# Computed substitutions in an antibody Fv against a Lentibacter UPF0102 protein

The target was SAMN05444486_101672, a UPF0102 family protein from Lentibacter; the sequence used may be one domain of it. The binder was an antibody Fv, a paired VH and VL. Structures and outcomes alike were computed, not measured: each binding change reflects how a structure prediction model scored that variant's interface. Numbering is sequential along each chain.

Target sequence: METKILPKKTTSARQRGATAYHAGLAAESIAQRHYEQAGYTLLVQRWRGKAGEIDLIFSKNDETVFVEVKRARDFSQAVERIGPAQMVRIATAAEEYAARLPKGLLSSMRIDVALVNGTGACHVVKNAFGA

Starting Fv: VH: QVQLQQSGADLVRPGASVKLSCTASGFTDTIQYMHWVKQRPEQGLEWIGRIMLNVGLTKYAPKFQDKATLTADTSSNTAYLQLSSLTSEDTAVYYCGRISEEDSWGQGTTLTVSS VL: DIVMTQSQKLMSTSVGDRVSITCKASQIVKKYVAWYQQKPGQSPKPLIYLASKRATGVPDRFTGSGSGTDFTLTINNVQSDDLADYFCLQLGSTPYTFGAGTKLELK

Here is the predicted structure of the unmutated complex.
Amino acid sequence: METKILPKKTTSARQRGATAYHAGLAAESIAQRHYEQAGYTLLVQRWRGKAGEIDLIFSKNDETVFVEVKRARDFSQAVERIGPAQMVRIATAAEEYAARLPKGLLSSMRIDVALVNGTGACHVVKNAFGA
Amino acid sequence: QVQLQQSGADLVRPGASVKLSCTASGFTDTIQYMHWVKQRPEQGLEWIGRIMLNVGLTKYAPKFQDKATLTADTSSNTAYLQLSSLTSEDTAVYYCGRISEEDSWGQGTTLTVSS
Amino acid sequence: DIVMTQSQKLMSTSVGDRVSITCKASQIVKKYVAWYQQKPGQSPKPLIYLASKRATGVPDRFTGSGSGTDFTLTINNVQSDDLADYFCLQLGSTPYTFGAGTKLELK
Repeated sequence: METKILPKKTTSARQRGATAYHAGLAAESIAQRHYEQAGYTLLVQRWRGKAGEIDLIFSKNDETVFVEVKRARDFSQAVERIGPAQMVRIATAAEEYAARLPKGLLSSMRIDVALVNGTGACHVVKNAFGA
Repeated sequence: QVQLQQSGADLVRPGASVKLSCTASGFTDTIQYMHWVKQRPEQGLEWIGRIMLNVGLTKYAPKFQDKATLTADTSSNTAYLQLSSLTSEDTAVYYCGRISEEDSWGQGTTLTVSS
Repeated sequence: DIVMTQSQKLMSTSVGDRVSITCKASQIVKKYVAWYQQKPGQSPKPLIYLASKRATGVPDRFTGSGSGTDFTLTINNVQSDDLADYFCLQLGSTPYTFGAGTKLELK
């Protein structure tokens, strides 16, 4: 639960959760536009599988790209902070989605992390789980 | 064109464990699976399981769930198949393979379990 | 587990013939079937993926067909180099399973 800058004075736990949810939607929209401007076609937003939710799924050139959107103040700290449990969740959900595609698990897949800061800048870490 | 190089033949005693390796050369930007397959003349080809490299996510055939452990070392692009509590039934050729549009298979590792 | 049945264990043929090797899945696997060729002392070589698409470098005399449960590998104009074992593999559901193989020999 990484949140945007929160209003400090009057936030209850419920109000803070609602604020973080809306900030996450804005970050996802920014990432979506970034990918679409790069020629990717959106397949689905916030796709829910049994293992969890994938923020954005795109296709381009017969490759399916699964995107986890993260808010980050400083891109220099990069995606290394995704923990093992979250990596497993995202990868499992990506497999679940890909199994339903025409090529099944022969589908070409990539998992990216899109970092979005408070100014709306978007930085993509391509193939974040492939080394 | 990814090439897969497997570790050499091994002769081991019943009850022991062994760790076979498979090193990939050539790189892609896509998610990479490494599959392991056992081959015996009378039993044919049997899929042991697969591992998603980098993440370590595994799936096993049920009959190998308690026999095999798949691991990977992303820094060396190497996948491992560990076989435990070896018996004569584990004597076989073991292949690693990438099953994709650009399939590739290692040369195979012969494992002999003999007292 | 999905059983892949190759009903012909051994097939004898002549150079120039057309041979069809069949594989039947015990459950629907859509088009998620691959075919492999294996010669003695060698690892399996990919021939067909997604039931009908040829792997890179495979001659067009090898064709694959089928969907659902019934799959066929057809070798047109059989050559002496085609003497091998042929296996199907289903990738529709884990555990992935191979057929028992069909050995192709020349008369």

The site combined a helical face (Met87 to Glu95), a strand edge (Met109 to Ile111), the 101–106 loop and the chain's end (Asn127 to Ala131). In the starting model, VH covered the helix, strand and chain end. VH Arg50 formed a salt bridge with target Glu95, and VH Glu101 formed one with target Lys103. VL covered the loop, with VL Leu50 on Lys103 and Leu106, and VL Leu91 on Leu106.

## 1. VH M52S/L57K

Where VH M52S/L57K was made, the binder's predicted affinity slipped by a large margin, and the working design stayed unchanged. Both positions lie in CDR-H2. Met52 had packed on target Ala91 and Glu95, and Leu57 on Ala91 and Thr92. Neither replacement could be placed reliably. Exchanging two apolar side chains for a small polar one and a charged one probably suited this helix poorly.

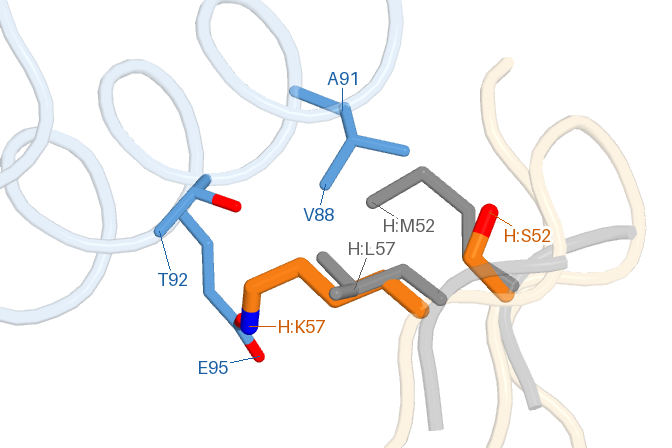
Close-up of VH M52S and L57K near target Val88, Ala91, Thr92 and Glu95, with the old side chains gray, the new ones orange and the target's residues blue. In every panel, a dashed line is a polar contact in that particular model; the text goes by what most predictions agree on, which may be fewer bonds.

## 2. VH N54D/L57M

VH N54D/L57M was predicted to weaken binding greatly, and the candidate was set aside. In CDR-H2, the Asn54 side chain had hydrogen-bonded to the backbone of target Phe129 and packed on Phe129, Gly130 and Ala131. Asp54 kept only the packing on Phe129 and Gly130. Met57 held Leu57's contacts and added Glu95. The new negative charge near the target's chain end may have been the problem, though the pair was not separated.

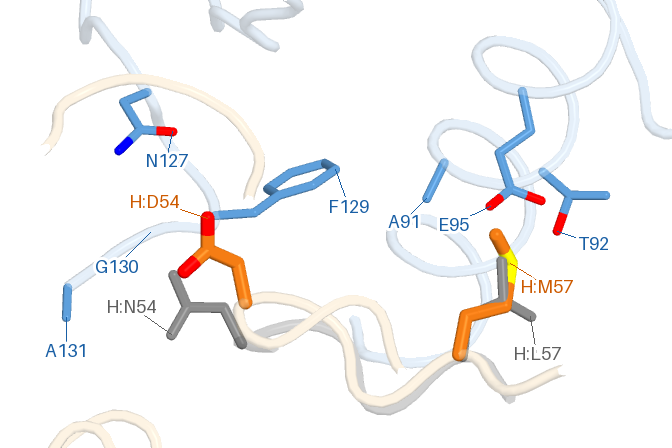
Close-up of VH N54D and L57M near target Ala91, Thr92, Glu95, Asn127, Phe129, Gly130 and Ala131.

## 3. VH Y33H/VL Y32L

For this binder, VH Y33H/VL Y32L was predicted to hinder binding, and it was not adopted. In CDR-H1, His33 kept Tyr33's hydrogen bond to target Glu95 but lost the packing on Glu95 and Met109. In CDR-L1, Leu32 kept Tyr32's packing on Lys103 and Gly104 but lost its packing on Pro102 and its hydrogen bonds to the backbone of Leu101 and Pro102. The smaller histidine's reduced packing may have contributed.

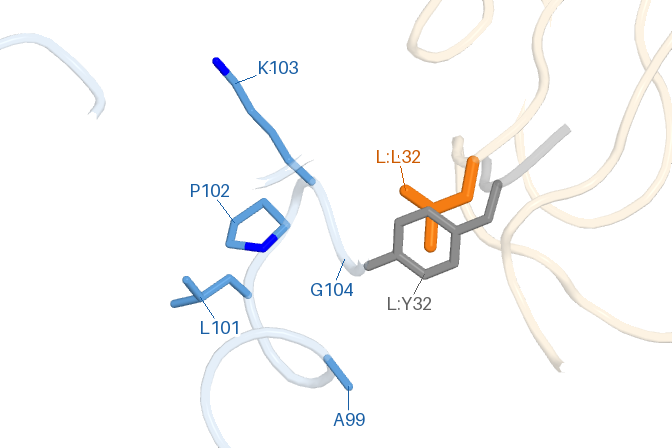
Close-up of VL Y32L near target Ala99, Leu101, Pro102, Lys103 and Gly104.

## 4. VH M52S/VL Y32W

The working design was altered by VH M52S/VL Y32W. Its predicted grip on the target was greatly loosened, so neither substitution was retained. The modelled contacts of both new residues were too uncertain to interpret. Serine is much smaller and more polar than the methionine that had covered Ala91 and Glu95, which may explain part of the loss; the effect of tryptophan on the loop could not be isolated.

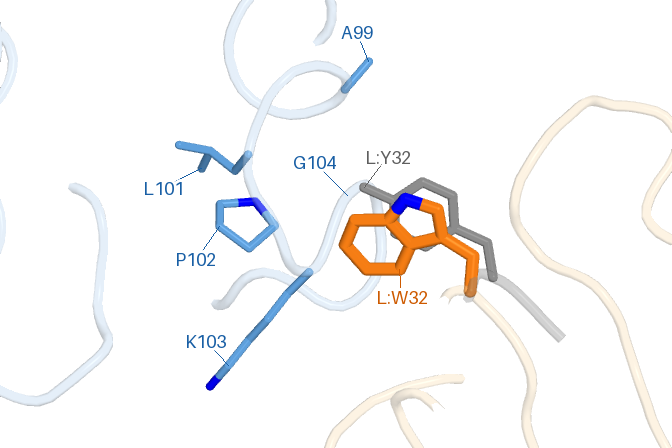
Close-up of VL Y32W near target Ala99, Leu101, Pro102, Lys103 and Gly104.

## 5. VL K31R/Y32G

Where VL K31R/Y32G was made, predicted affinity slipped sharply, and the working design stood. Lys31 had made only slight contact with target Pro102, whereas its neighbor Tyr32 had both packed on the loop and hydrogen-bonded to its backbone. No reliable contacts were modelled for either replacement. Glycine has no side chain with which to replace the tyrosine's contacts, a likely reason for the loss.

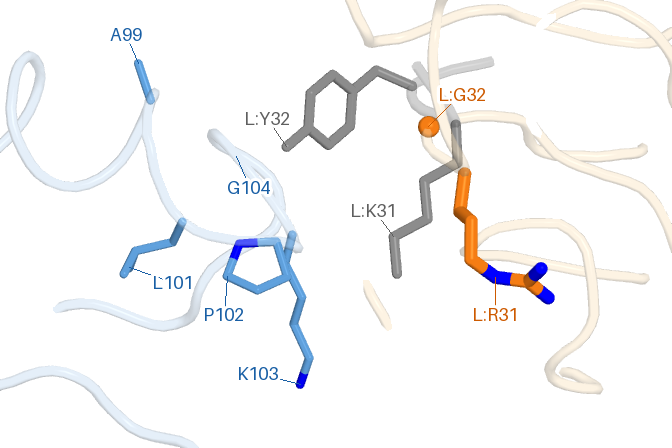
Close-up of VL K31R and Y32G near target Ala99, Leu101, Pro102, Lys103 and Gly104.

## 6. VH I31H/VL T94D

VH I31H/VL T94D was predicted to improve binding, and both substitutions entered the working design. In CDR-H1, His31 kept the backbone pairing with target Met109 and the packing on Met109 and Ile111. It added packing on Asn127 and hydrogen bonds to Asn127 and the Ile111 backbone. Meanwhile, VH Met52 lost its packing on the helix. VL residue 94, in CDR-L3, had no steady contact before or after. The polar histidine's added bonds may have helped, but neither substitution was tested alone.

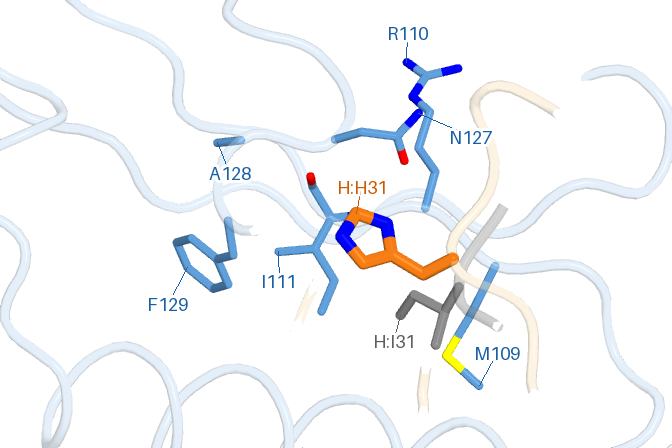
Close-up of VH I31H near target Met109, Arg110, Ile111, Asn127, Ala128 and Phe129.

## 7. VH H31I/N54G

For this binder, VH H31I/N54G was predicted to help binding, and both were carried forward. Ile31, the starting residue, gave up histidine's extra hydrogen bonds but packed on Met109, Arg110 and Ile111. Gly54 made only slight contact with the chain end, where Asn54 had packed on Gly130. VH Met52 regained Ala91 and Glu95, while VH Arg50 lost its salt bridge with Glu95. With gains and losses mixed, the contacts did not settle which substitution mattered.

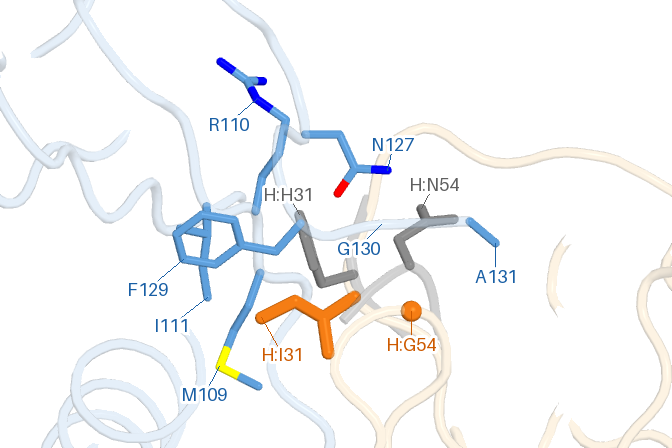
Close-up of VH H31I and N54G near target Met109, Arg110, Ile111, Asn127, Phe129, Gly130 and Ala131.

## 8. VH R50Y/M52W

The working design was altered by VH R50Y/M52W. Its predicted grip was greatly loosened, and the candidate was dropped. Arg50 had by then made only light contact with target Glu95 and Leu105, while Met52 packed on Ala91 and Glu95. The new aromatic residues had no reliably modelled contacts. Losing a positive charge near Glu95 was one plausible cause, and tryptophan's bulk another.

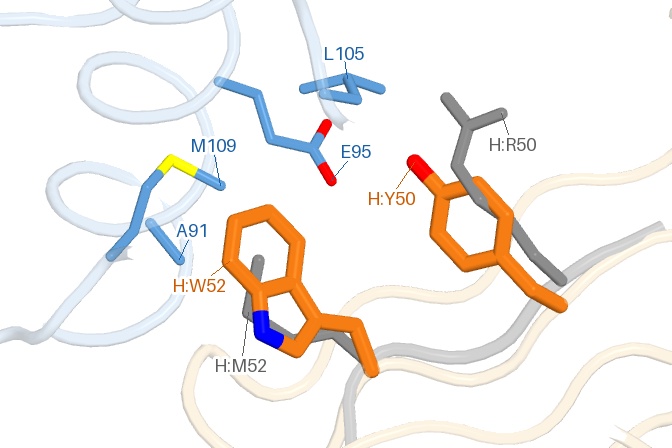
Close-up of VH R50Y and M52W, laid onto the earlier design's pose, near target Ala91, Glu95, Leu105 and Met109.

## 9. VH L57V/VL Y32R

Where VH L57V/VL Y32R was made, predicted affinity was about preserved, and the working design was kept. Val57 packed on target Val88 instead of Ala91 and Glu95. Arg32 lost tyrosine's packing but hydrogen-bonded to the backbone of Ala99, Leu101 and Pro102. VH Arg50 also regained its salt bridge with Glu95. These gains and losses may have offset one another.

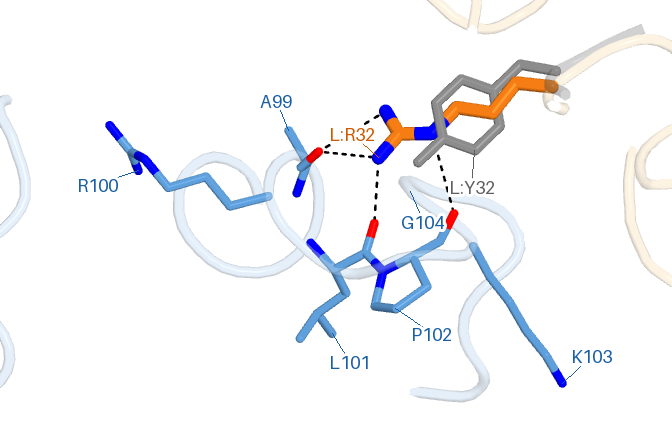
Close-up of VL Y32R near target Ala99, Arg100, Leu101, Pro102, Lys103 and Gly104.

## 10. VH T30M/VL Y96L

VH T30M/VL Y96L was predicted to have almost no effect on binding, and it was not carried forward. In CDR-H1, Met30 turned threonine's slight contacts into packing on target Glu63, Ser108, Met109 and Arg110. In CDR-L3, Leu96 packed on Leu105, which Tyr96 had only grazed. The contacts do not explain why this broader coverage brought no predicted gain.

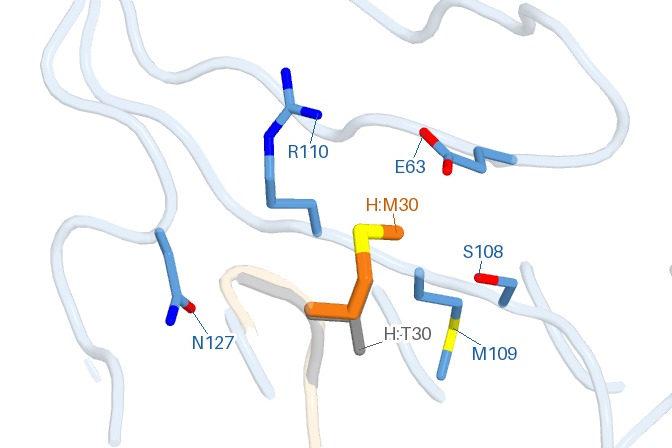
Close-up of VH T30M near target Glu63, Ser108, Met109, Arg110 and Asn127.

## 11. VH T28I/G54N

For this binder, VH T28I/G54N was predicted to hinder binding, so Thr28 and Gly54 remained. Ile28 lost threonine's slight contact with target Asn127. Asn54, the starting residue, packed on Gly130. VH Arg50 regained its salt bridge with Glu95, but VH Met52 and Leu57 lost their packing on that residue. The weakened helix packing may have outweighed the gain, although the two substitutions were not separated.

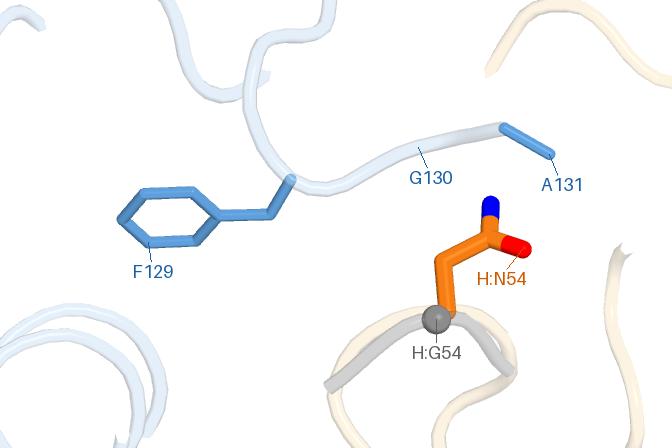
Close-up of VH G54N near target Phe129, Gly130 and Ala131.

## 12. VL K30R/Y32L

The working design was altered by VL K30R/Y32L. Its predicted grip was thereby tightened, and both substitutions were adopted. Lys30, in CDR-L1, had no steady contact; Arg30 hydrogen-bonded to the backbone of target Ala99 and Leu101. Leu32 kept the packing on Lys103 and Gly104 but gave up tyrosine's hydrogen bonds. The VH Arg50 salt bridge with Glu95 also returned. Arginine's new bonds may have compensated for those lost at position 32.

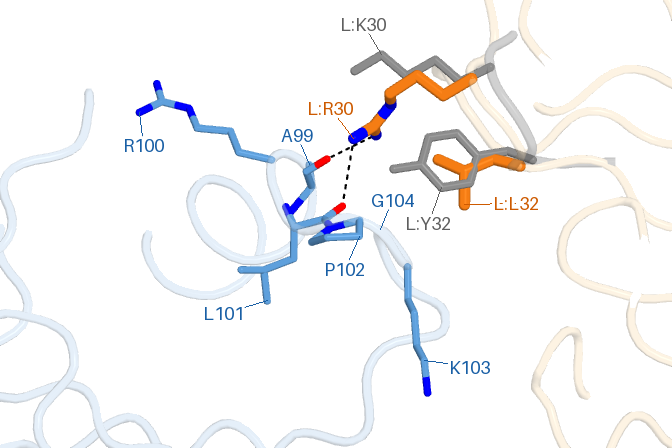
Close-up of VL K30R and Y32L near target Ala99, Arg100, Leu101, Pro102, Lys103 and Gly104.

## 13. VH D29A/VL Y96W

Where VH D29A/VL Y96W was made, predicted affinity was about preserved, and the working design did not change. Asp29 had used its backbone to hydrogen-bond to target Asn127, and Ala29 did the same, which may be why losing the acidic side chain cost little. Trp96 packed on Leu105, while VH Met52 and Leu57 lost packing on Glu95.

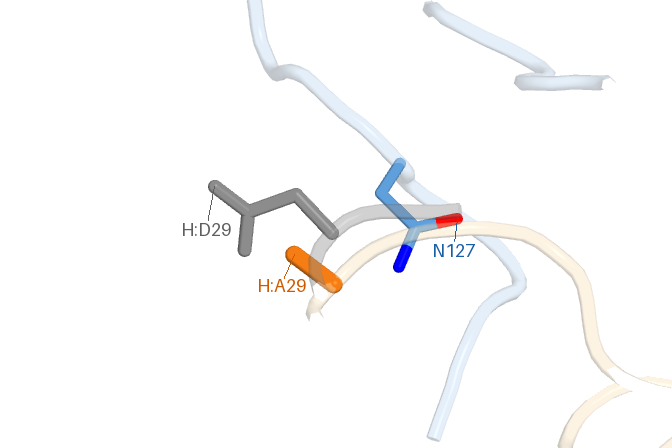
Close-up of VH D29A near target Asn127.

## 14. VH R50V/VL L32W

VH R50V/VL L32W was predicted to weaken binding greatly, and it was rejected. Arg50 had held the salt bridge with target Glu95, and Leu32 had packed on Lys103 and Gly104. Neither new residue could be placed dependably. Valine carries no charge to pair with Glu95, a probable contributor, but tryptophan's share remained unknown.

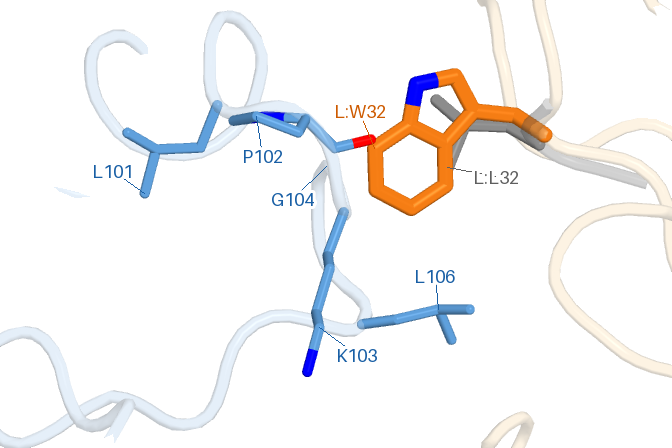
Close-up of VL L32W, laid onto the earlier design's pose, near target Leu101, Pro102, Lys103, Gly104 and Leu106.

## 15. VH L53G/V55E

For this binder, VH L53G/V55E was predicted to hinder binding severely, and the working design was left intact. Leu53 had touched the chain end only lightly. Val55 had packed on target Met87, Val88, Ala91 and Phe129 and paired with Phe129 through its backbone. The contacts of the replacements were unclear. Placing a charged glutamate among these apolar residues was the likelier fault.

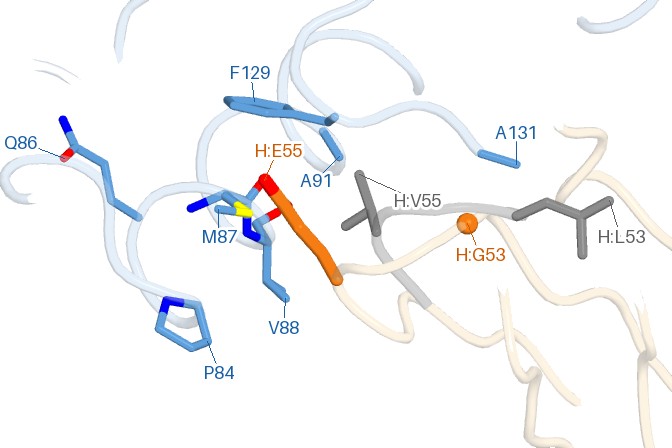
Close-up of VH L53G and V55E, laid onto the earlier design's pose, near target Pro84, Gln86, Met87, Val88, Ala91, Phe129 and Ala131.

## Final design and what the target favored

The last working design was the best overall, with predicted binding far better than the start. It carried VH N54G and VL K30R, Y32L and T94D.

Final Fv: VH: QVQLQQSGADLVRPGASVKLSCTASGFTDTIQYMHWVKQRPEQGLEWIGRIMLGVGLTKYAPKFQDKATLTADTSSNTAYLQLSSLTSEDTAVYYCGRISEEDSWGQGTTLTVSS VL: DIVMTQSQKLMSTSVGDRVSITCKASQIVRKLVAWYQQKPGQSPKPLIYLASKRATGVPDRFTGSGSGTDFTLTINNVQSDDLADYFCLQLGSDPYTFGAGTKLELK

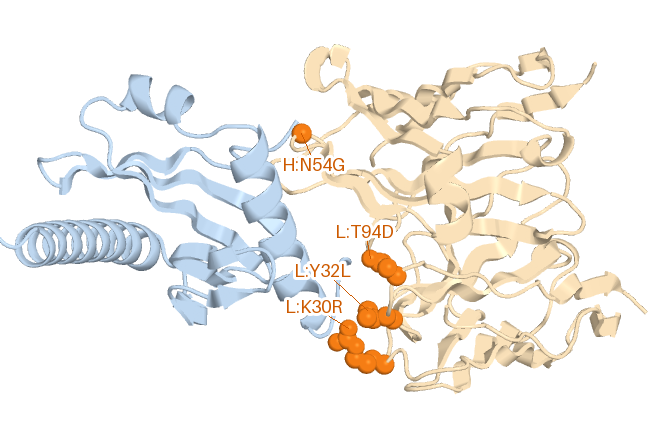
The whole final complex, with the target pale blue, the binder pale orange and the side chains that differ from the start shown as orange spheres.

The predictions favored an apolar VH surface against the target's helix: methionine at 52, valine at 55 and leucine at 57, where valine was also tolerated. They favored arginine at VH 50, facing Glu95, and tyrosine at VH 33. Isoleucine and histidine both served at VH 31. Glycine at VH 54 looked better than asparagine, though never in isolation.

On VL, arginine at 30 with leucine at 32 suited the 99–104 loop as a pair. Leucine at 32 also appeared in a weaker candidate, so it earns no separate credit. Aspartate at VL 94 remained unexplained, and position 96 tolerated leucine or tryptophan.

The predictions advised against serine or tryptophan at VH 52, uncharged residues at VH 50, acidic residues at VH 54 or 55, lysine at VH 57, and glycine or tryptophan at VL 32. Each of these came paired with another substitution, so the individual blame is provisional.